# Redesigning a minibinder against an AIG2-like protein

The target is a gamma-glutamylcyclotransferase AIG2-like domain-containing protein from Rhodobacterales.

Target sequence: MTLLFVYGTLTTTADHPMGALLRRHASSLGQGTIRARLYLIDDPDDPGQNAYPGALPSPDPDDRVHGELHRVHDPDAVFGSLDDFEGCSPDWPEPHEYLRRTIEVILHDGTRHDAECYLYTWDVSTAQPLPEGRFSDVAPDVR

Starting minibinder sequence: LIEGFNEANYSEEELEQVERENPELVEEFQRLREEVEESAGASIEERQRILQRYRRAKFEIVARLEALK

This is the structural model for those sequences.
């Protein structure tokens, strides 16, 4: 049984083709949070226009990133494609922008689950933080 | 046939159709694949920028592939 937590373009609200791939092979367990800090990652050709989110684990219990928890029914179909798009598949050239790691998710009902999550690995010292921990509130096209 | 896509998710026919309908996007993707290979000796900042472009281009092709489903 594989769980996946998503907090950006893969969420239902973002309505993105990669999220559609996930949802064809998964069932939602609802909304929740992880203990992490969220950042906007810039598009190198057009900073601020096509930004996407990256979350990094945080030791501060007040740092929460909001998202969706999914039960993945077909991990080979899902991760074969998602690892490529997050830049961490085995054939993806290094350095990998995201890595898929296990992290604890707290659902809105208070239950705790260990789930896979794509966590950002590159330097964020110049990236804009999203202190509310929500990507959909700052969608890239709202400028 | 464009390379770098999971055959479990995309048939040869779907890949051929996307290439036929989006020749410039596919050409850019192939160019970026070569740039990634050539950037092994570049600064980390330059390589990361090229990798971001490459991932974005692959993502746009996948969006077209998913639209065929």

All structures and binding changes here are computed rather than measured, reflecting how a structure prediction model rates each variant's interface.

1. Problem: What happens when the binder takes Y10L in a loop and R47D in helix 3? Solution: Predicted affinity falls sharply, so the starting design remains the parent on which the next mutant is built. Binder Tyr10 only grazes target Leu21, whereas Arg47 hydrogen-bonds to the target's Glu94 backbone and rests on Pro95. The mutant cannot be placed reliably. A short, negative aspartate beside an acidic loop is a plausible cause, though the substitutions are not tested separately.

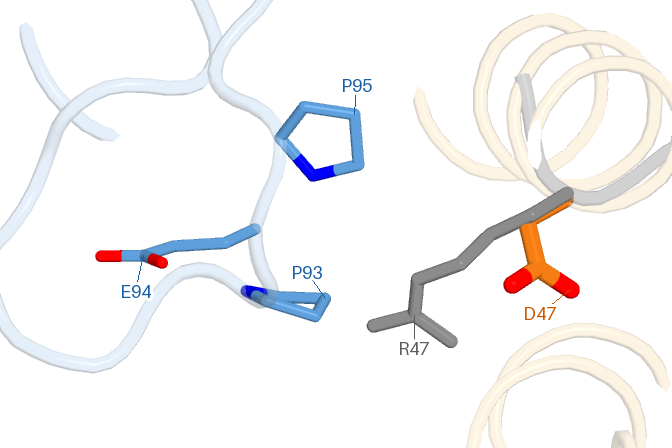
R47D laid onto the parent's pose near target Pro93, Glu94 and Pro95, with the old side chain gray, the new one orange and target residues blue. Only one of the repeated predictions is pictured each time, with dashes for its possible hydrogen bonds; the text follows the consensus of the predictions, so the two can differ.

2. Problem: How does helix 3 respond to R56N, V62F and E66V? Solution: The mutant ranks lower and is set aside. Binder Asn56 reduces a salt bridge with target Asp43 to a hydrogen bond, and Phe62 touches target Met18 as valine does. Val66 keeps target Pro17 but loses Leu21 and the Arg24 salt bridge. The lost charge pairs probably outweigh a new one between binder Arg55 and target Glu86.

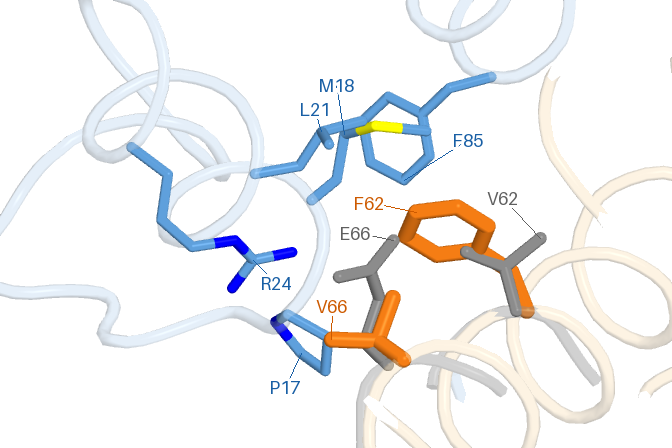
E66V and V62F with target Pro17, Met18, Leu21 and Arg24.

3. Problem: What do I44M and Q52L do in helix 3? Solution: The modelled interaction gets weaker, and the parent stays. Binder Met44 lies against target Pro95 just as isoleucine does. The larger change is at binder Gln52, which hydrogen-bonds to the target's Tyr52 and Asp42 backbone while touching Pro44 and Trp122. Leucine touches only target Asp43, and its inability to form side-chain hydrogen bonds may explain the decline.

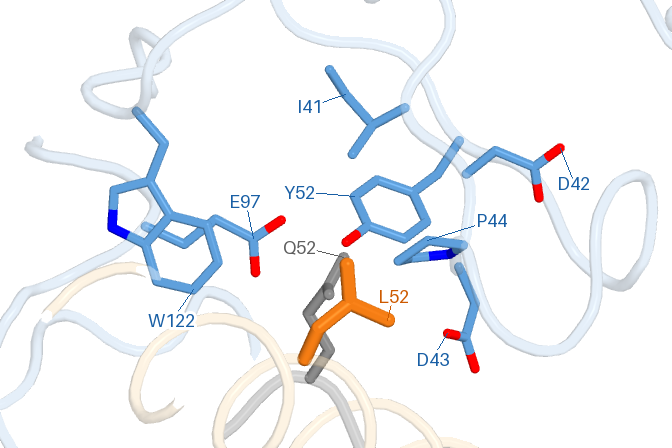
Q52L with target Asp42, Asp43, Pro44, Tyr52 and Trp122.

4. Problem: How do R56K, K58E and V62E fare together in helix 3? Solution: This is a far poorer predicted binder, with no dependable bound structure, and it is dropped. In the parent, Arg56 and Lys58 pair with target Asp43 and Asp84, while Val62 meets target Met18. Lysine preserves the charge at 56, but the glutamates would put one negative charge beside an aspartate and another against a nonpolar side chain. Either could be costly.

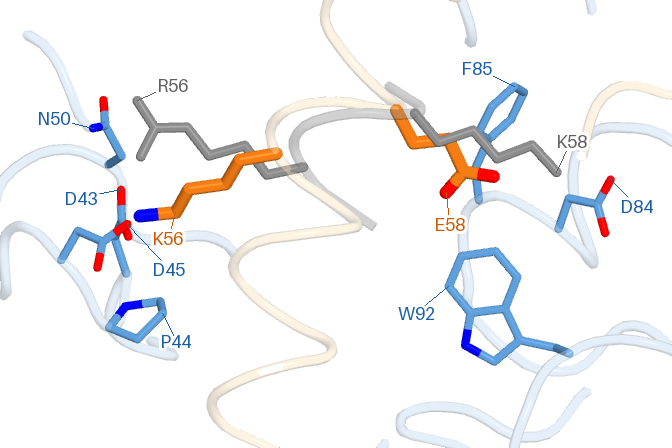
R56K and K58E laid onto the parent's pose near target Asp43, Asp84 and Trp92.

5. Problem: What follows from enlarging three helix 3 residues with Q48W, Q52Y and A63M? Solution: The design ranks far lower and is not kept. The parent's Gln48 touches target Trp122, its Gln52 hydrogen-bonds nearby, and its Ala63 sits against target Pro17. Two aromatic rings one helical turn apart may crowd the site, but the model offers no trustworthy arrangement to check this against.

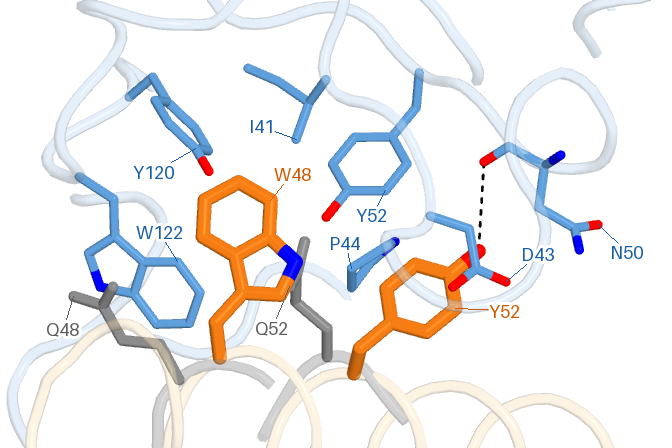
Q52Y and Q48W with target Asp43, Pro44, Tyr52 and Trp122.

6. Problem: What if R55F and K58V replace two positive charges in helix 3? Solution: Predicted affinity drops steeply, the binder's placement becomes uncertain, and the parent stands. Binder Arg55 hydrogen-bonds to the target's Tyr52 and Phe85 backbone and pairs with Glu97, while binder Lys58 reaches target Asp84 and Trp92. Phenylalanine's ring has no hydrogen-bond donor, and valine is short and less suited to helices, so both may contribute.

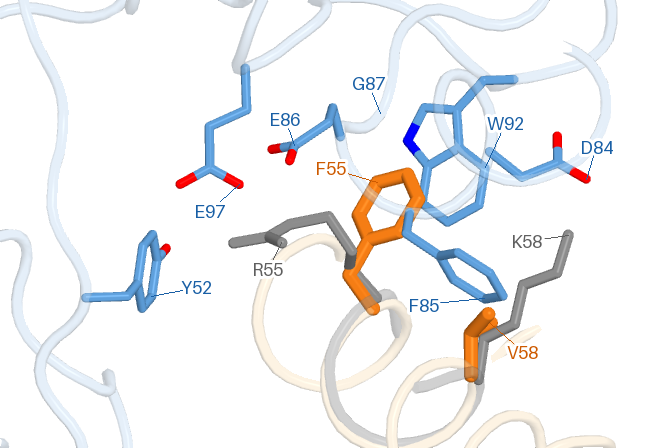
R55F and K58V laid onto the parent's pose near target Tyr52, Asp84, Phe85, Trp92 and Glu97.

7. Problem: Where do R49W, L51V and A63F, all in helix 3, leave the design? Solution: It ranks about the same, so the parent is retained. Binder Trp49 only brushes target Pro44, and Val51 gives up leucine's close fit against target Pro93, Pro95 and Trp122. Binder Phe63 adds target His16 to the existing Pro17 contact. Elsewhere, binder Arg53 and Arg56 gain packing while Glu66 loses its salt bridge. Gains and losses seem to cancel.

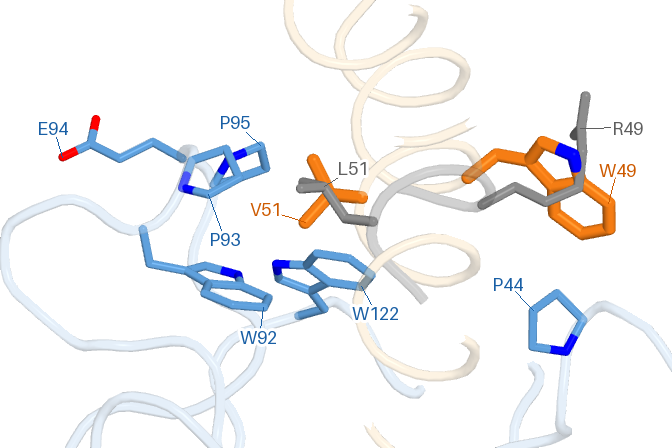
L51V and R49W with target Pro44, Pro93, Pro95 and Trp122.

8. Problem: What is the effect of Y54L and R55W, neighbors in helix 3? Solution: Predicted affinity is essentially unchanged, and neither is adopted. Binder Leu54 keeps tyrosine's contact with target Trp92 and adds Pro93. Binder Trp55 loses arginine's links to target Tyr52, Glu86 and Glu97, yet still meets Phe85 and Trp92 and hydrogen-bonds to the Phe85 backbone. With a broad ring and an NH donor, tryptophan may cover part of arginine's role.

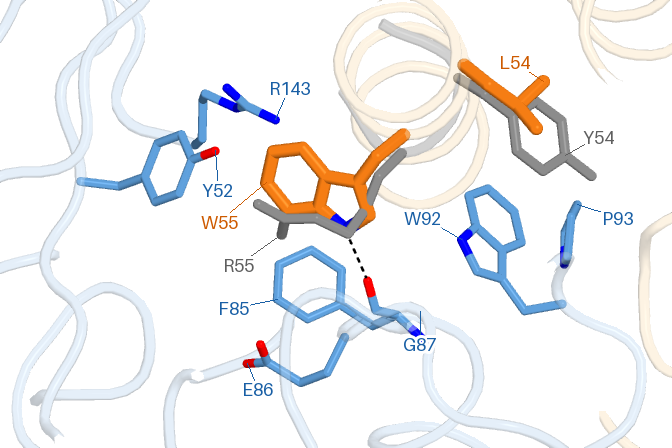
R55W and Y54L with target Phe85, Glu86, Trp92 and Pro93.

9. Problem: What does K58F do on its own in helix 3? Solution: Predicted affinity rises, and this mutant becomes the parent. Binder Phe58 gives up lysine's salt bridge to target Asp84 and its contact with Trp92, settling against Met18, Asp84 and Phe85. The binder shifts: its Ala8 and Asn9 reach target Ala77, and Asn9 hydrogen-bonds to target His25, while some packing on target Pro93 and Pro95 disappears. The nonpolar Met18 and Phe85 patch appears to reward a ring enough to offset the lost charge pair.

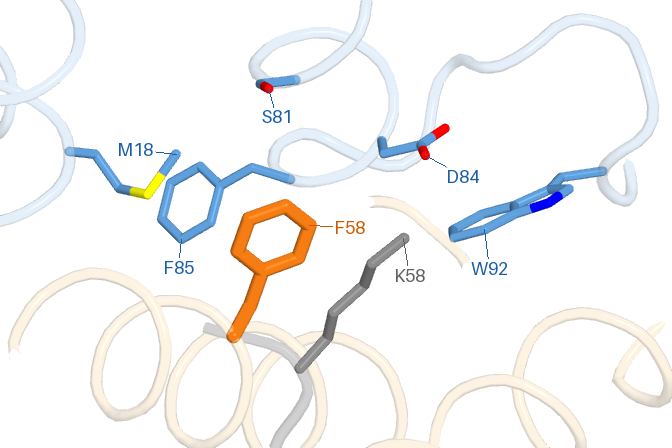
K58F with target Met18, Asp84, Phe85 and Trp92.

10. Problem: How do A8L in the loop and F59E in helix 3 compare with the new parent? Solution: The modelled interaction gets stronger, and both carry forward. Binder Leu8 extends from target Ala77 to Asp76. Binder Glu59 loses phenylalanine's packing on target Pro17 and Met18, but keeps His16 and Phe85 and gains a hydrogen bond to His16. Binder Arg56 also forms a salt bridge with target Asp45. The added polar contacts, the larger loop residue or both could be responsible.

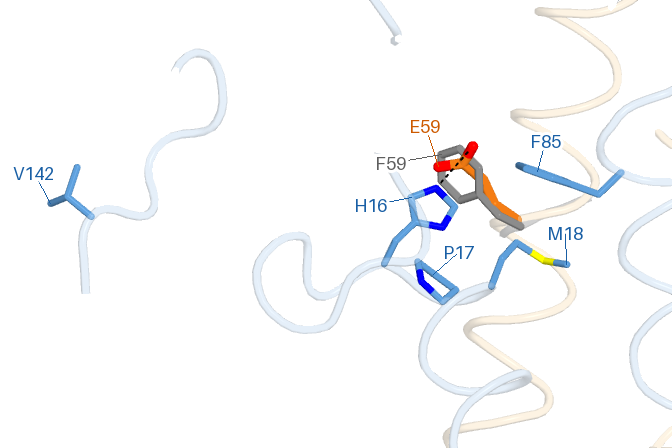
F59E with target His16, Pro17, Met18 and Phe85.

11. Problem: What comes of reversing a helix 3 charge with E45K? Solution: The ranking hardly moves, and the parent keeps Glu45. Lysine rests against target Pro44, which glutamate only skims, but finds no salt bridge. Farther away, binder Leu8 gains backbone hydrogen bonds to target Arg24 and His25 as binder Asn9 loses its bond to His25. Charge seems to matter little at this peripheral position.

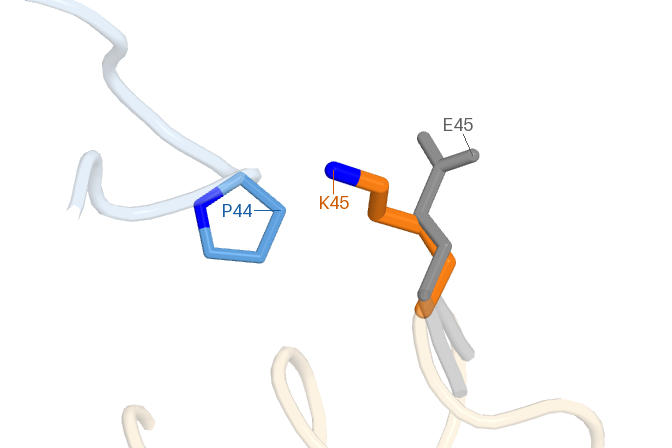
E45K with target Pro44.

12. Problem: How does the helix 3 combination R47F, E59M and E66R perform? Solution: It is a much poorer predicted binder and is discarded. In the parent, Arg47 hydrogen-bonds to the target backbone at Pro93 and Pro95, Glu59 bonds to target His16, and Glu66 pairs with target Arg24. No convincing complex emerges for the mutant. Presumably those polar links are lost, and binder Arg66 would also face a like charge.

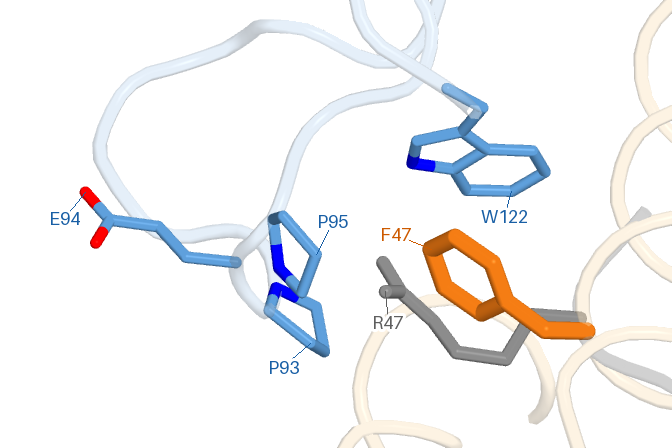
R47F laid onto the parent's pose near target Pro93, Glu94, Pro95 and Trp122.

13. Problem: What changes with S11T in the loop and V62L in helix 3? Solution: Predicted affinity stays about level, and the parent is unchanged. Neither serine nor threonine at binder position 11 makes lasting contact with the target. Binder Leu62 keeps valine's contacts with target Pro17 and Met18 but loses Leu21, suggesting that this patch accepts a slightly larger aliphatic side chain without rewarding it.

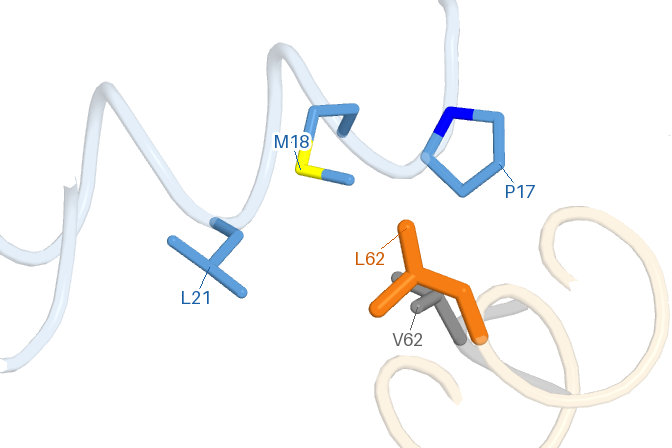
V62L with target Pro17, Met18 and Leu21.

14. Problem: What about Y10V in the loop, V36L in helix 2 and Q48N in helix 3? Solution: The modelled interaction gets much weaker, so none is kept. Binder Val10 loses tyrosine's contact with target Leu21, while Leu36 still meets target Trp92. Binder Asn48 stays against target Pro44 and Trp122 but loses glutamine's hydrogen bonds to Tyr52 and the Asp42 backbone. An amide one carbon shorter probably cannot reach them, although the loop change may share the blame.

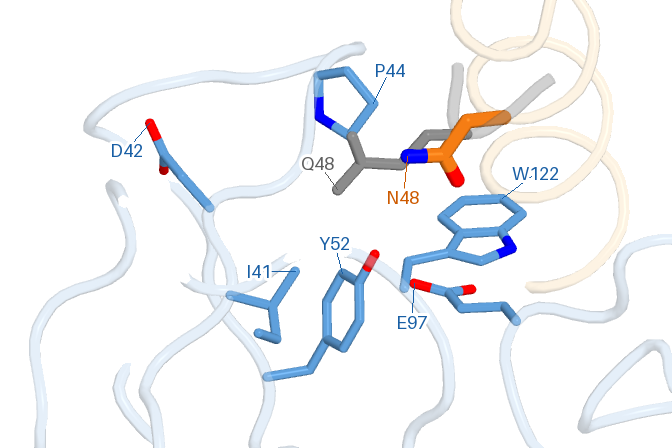
Q48N with target Asp42, Pro44, Tyr52 and Trp122.

15. Problem: How does N9Y in the loop combine with Q52V and R55H in helix 3? Solution: The mutant ranks far below the parent, which stays. Binder Tyr9 gains packing and a backbone hydrogen bond at target Val78, but loses asparagine's bonds to His25, Ser81 and the Ala77 backbone. Binder Val52 loses the hydrogen bond to target Asp43. His55 holds on to target Phe85 but loses Glu86 and the Glu97 salt bridge. The combined loss of polar contacts is a likely cause.

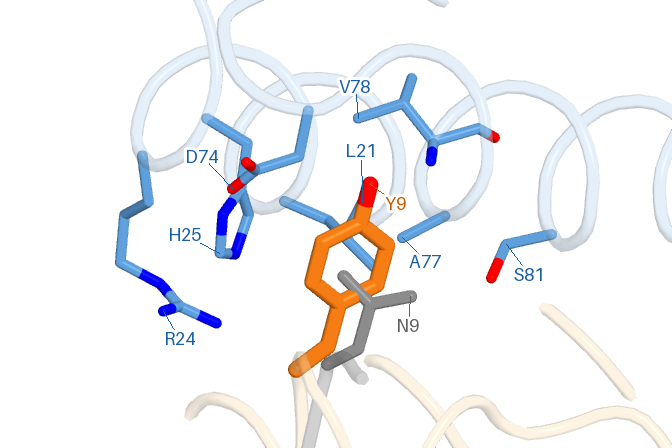
N9Y with target Leu21, His25, Ala77, Val78 and Ser81.

16. Problem: What results from G4P and E7Q in the loop with E37Q in helix 2? Solution: This is a better predicted binder, and all three are kept. The old residues make little or no contact. Now binder Pro4 lies against target Asp84 and hydrogen-bonds through its backbone to Ser81, Gln7 meets target Ala77, and Gln37 meets target Trp92. Proline may steady the loop, and removing two negative charges may suit this acidic target. Binder Leu8 and Asn9 rearrange as they do with E45K, so that change alone is unlikely to explain the gain.

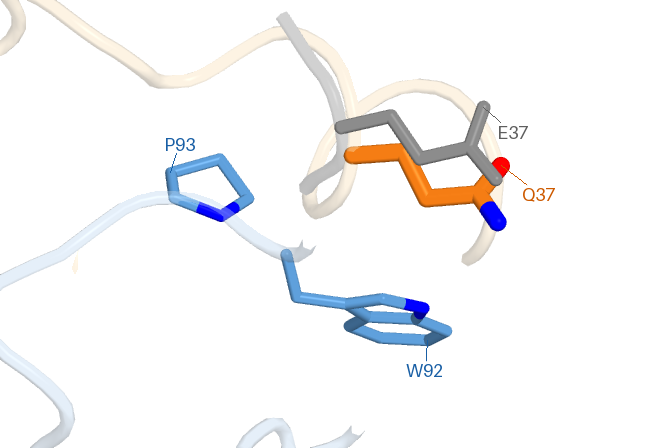
E37Q with target Trp92 and Pro93.

The best design carries G4P, E7Q, A8L, E37Q, K58F and F59E. It ranks far higher than the start, and its interface is predicted with confidence.

Final sequence: LIEPFNQLNYSEEELEQVERENPELVEEFQRLREEVQESAGASIEERQRILQRYRRAFEEIVARLEALK

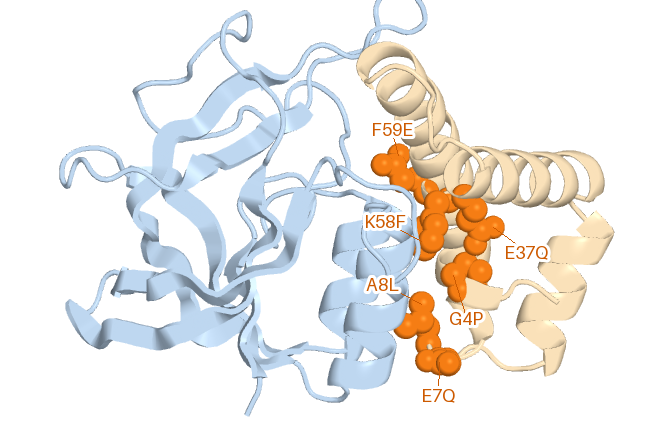
The whole final complex, with the target pale blue, the binder pale orange and side chains that differ from the start as orange spheres.

For this target, the predictions favor an interface carried by helix 3, with long polar side chains along much of its length. Binder Arg47 bonds to the target backbone at Pro93 and Pro95, while Gln48 and Gln52 supply hydrogen bonds around target Asp42, Asp43 and Tyr52. Binder Arg53 and Arg56 complement the target's Asp43 and Asp45 patch, Arg55 pairs with target Glu86 and Glu97, and Glu66 pairs with target Arg24. Tryptophan is tolerated at binder position 55, at least alongside Y54L.

The clearest single preference is for phenylalanine over lysine at binder position 58, against target Met18 and Phe85, with valine or leucine acceptable nearby at 62. The predictions also favor binder Leu8 with Glu59, and Pro4 with Gln7 and Gln37, though only as groups.

They disfavor combinations that shorten or remove the binder's amides at 48 and 52, replace Arg47 or Glu66, or put acids at 58 and 62. Each warning comes from mutants with several substitutions, so the cost of any one remains an inference.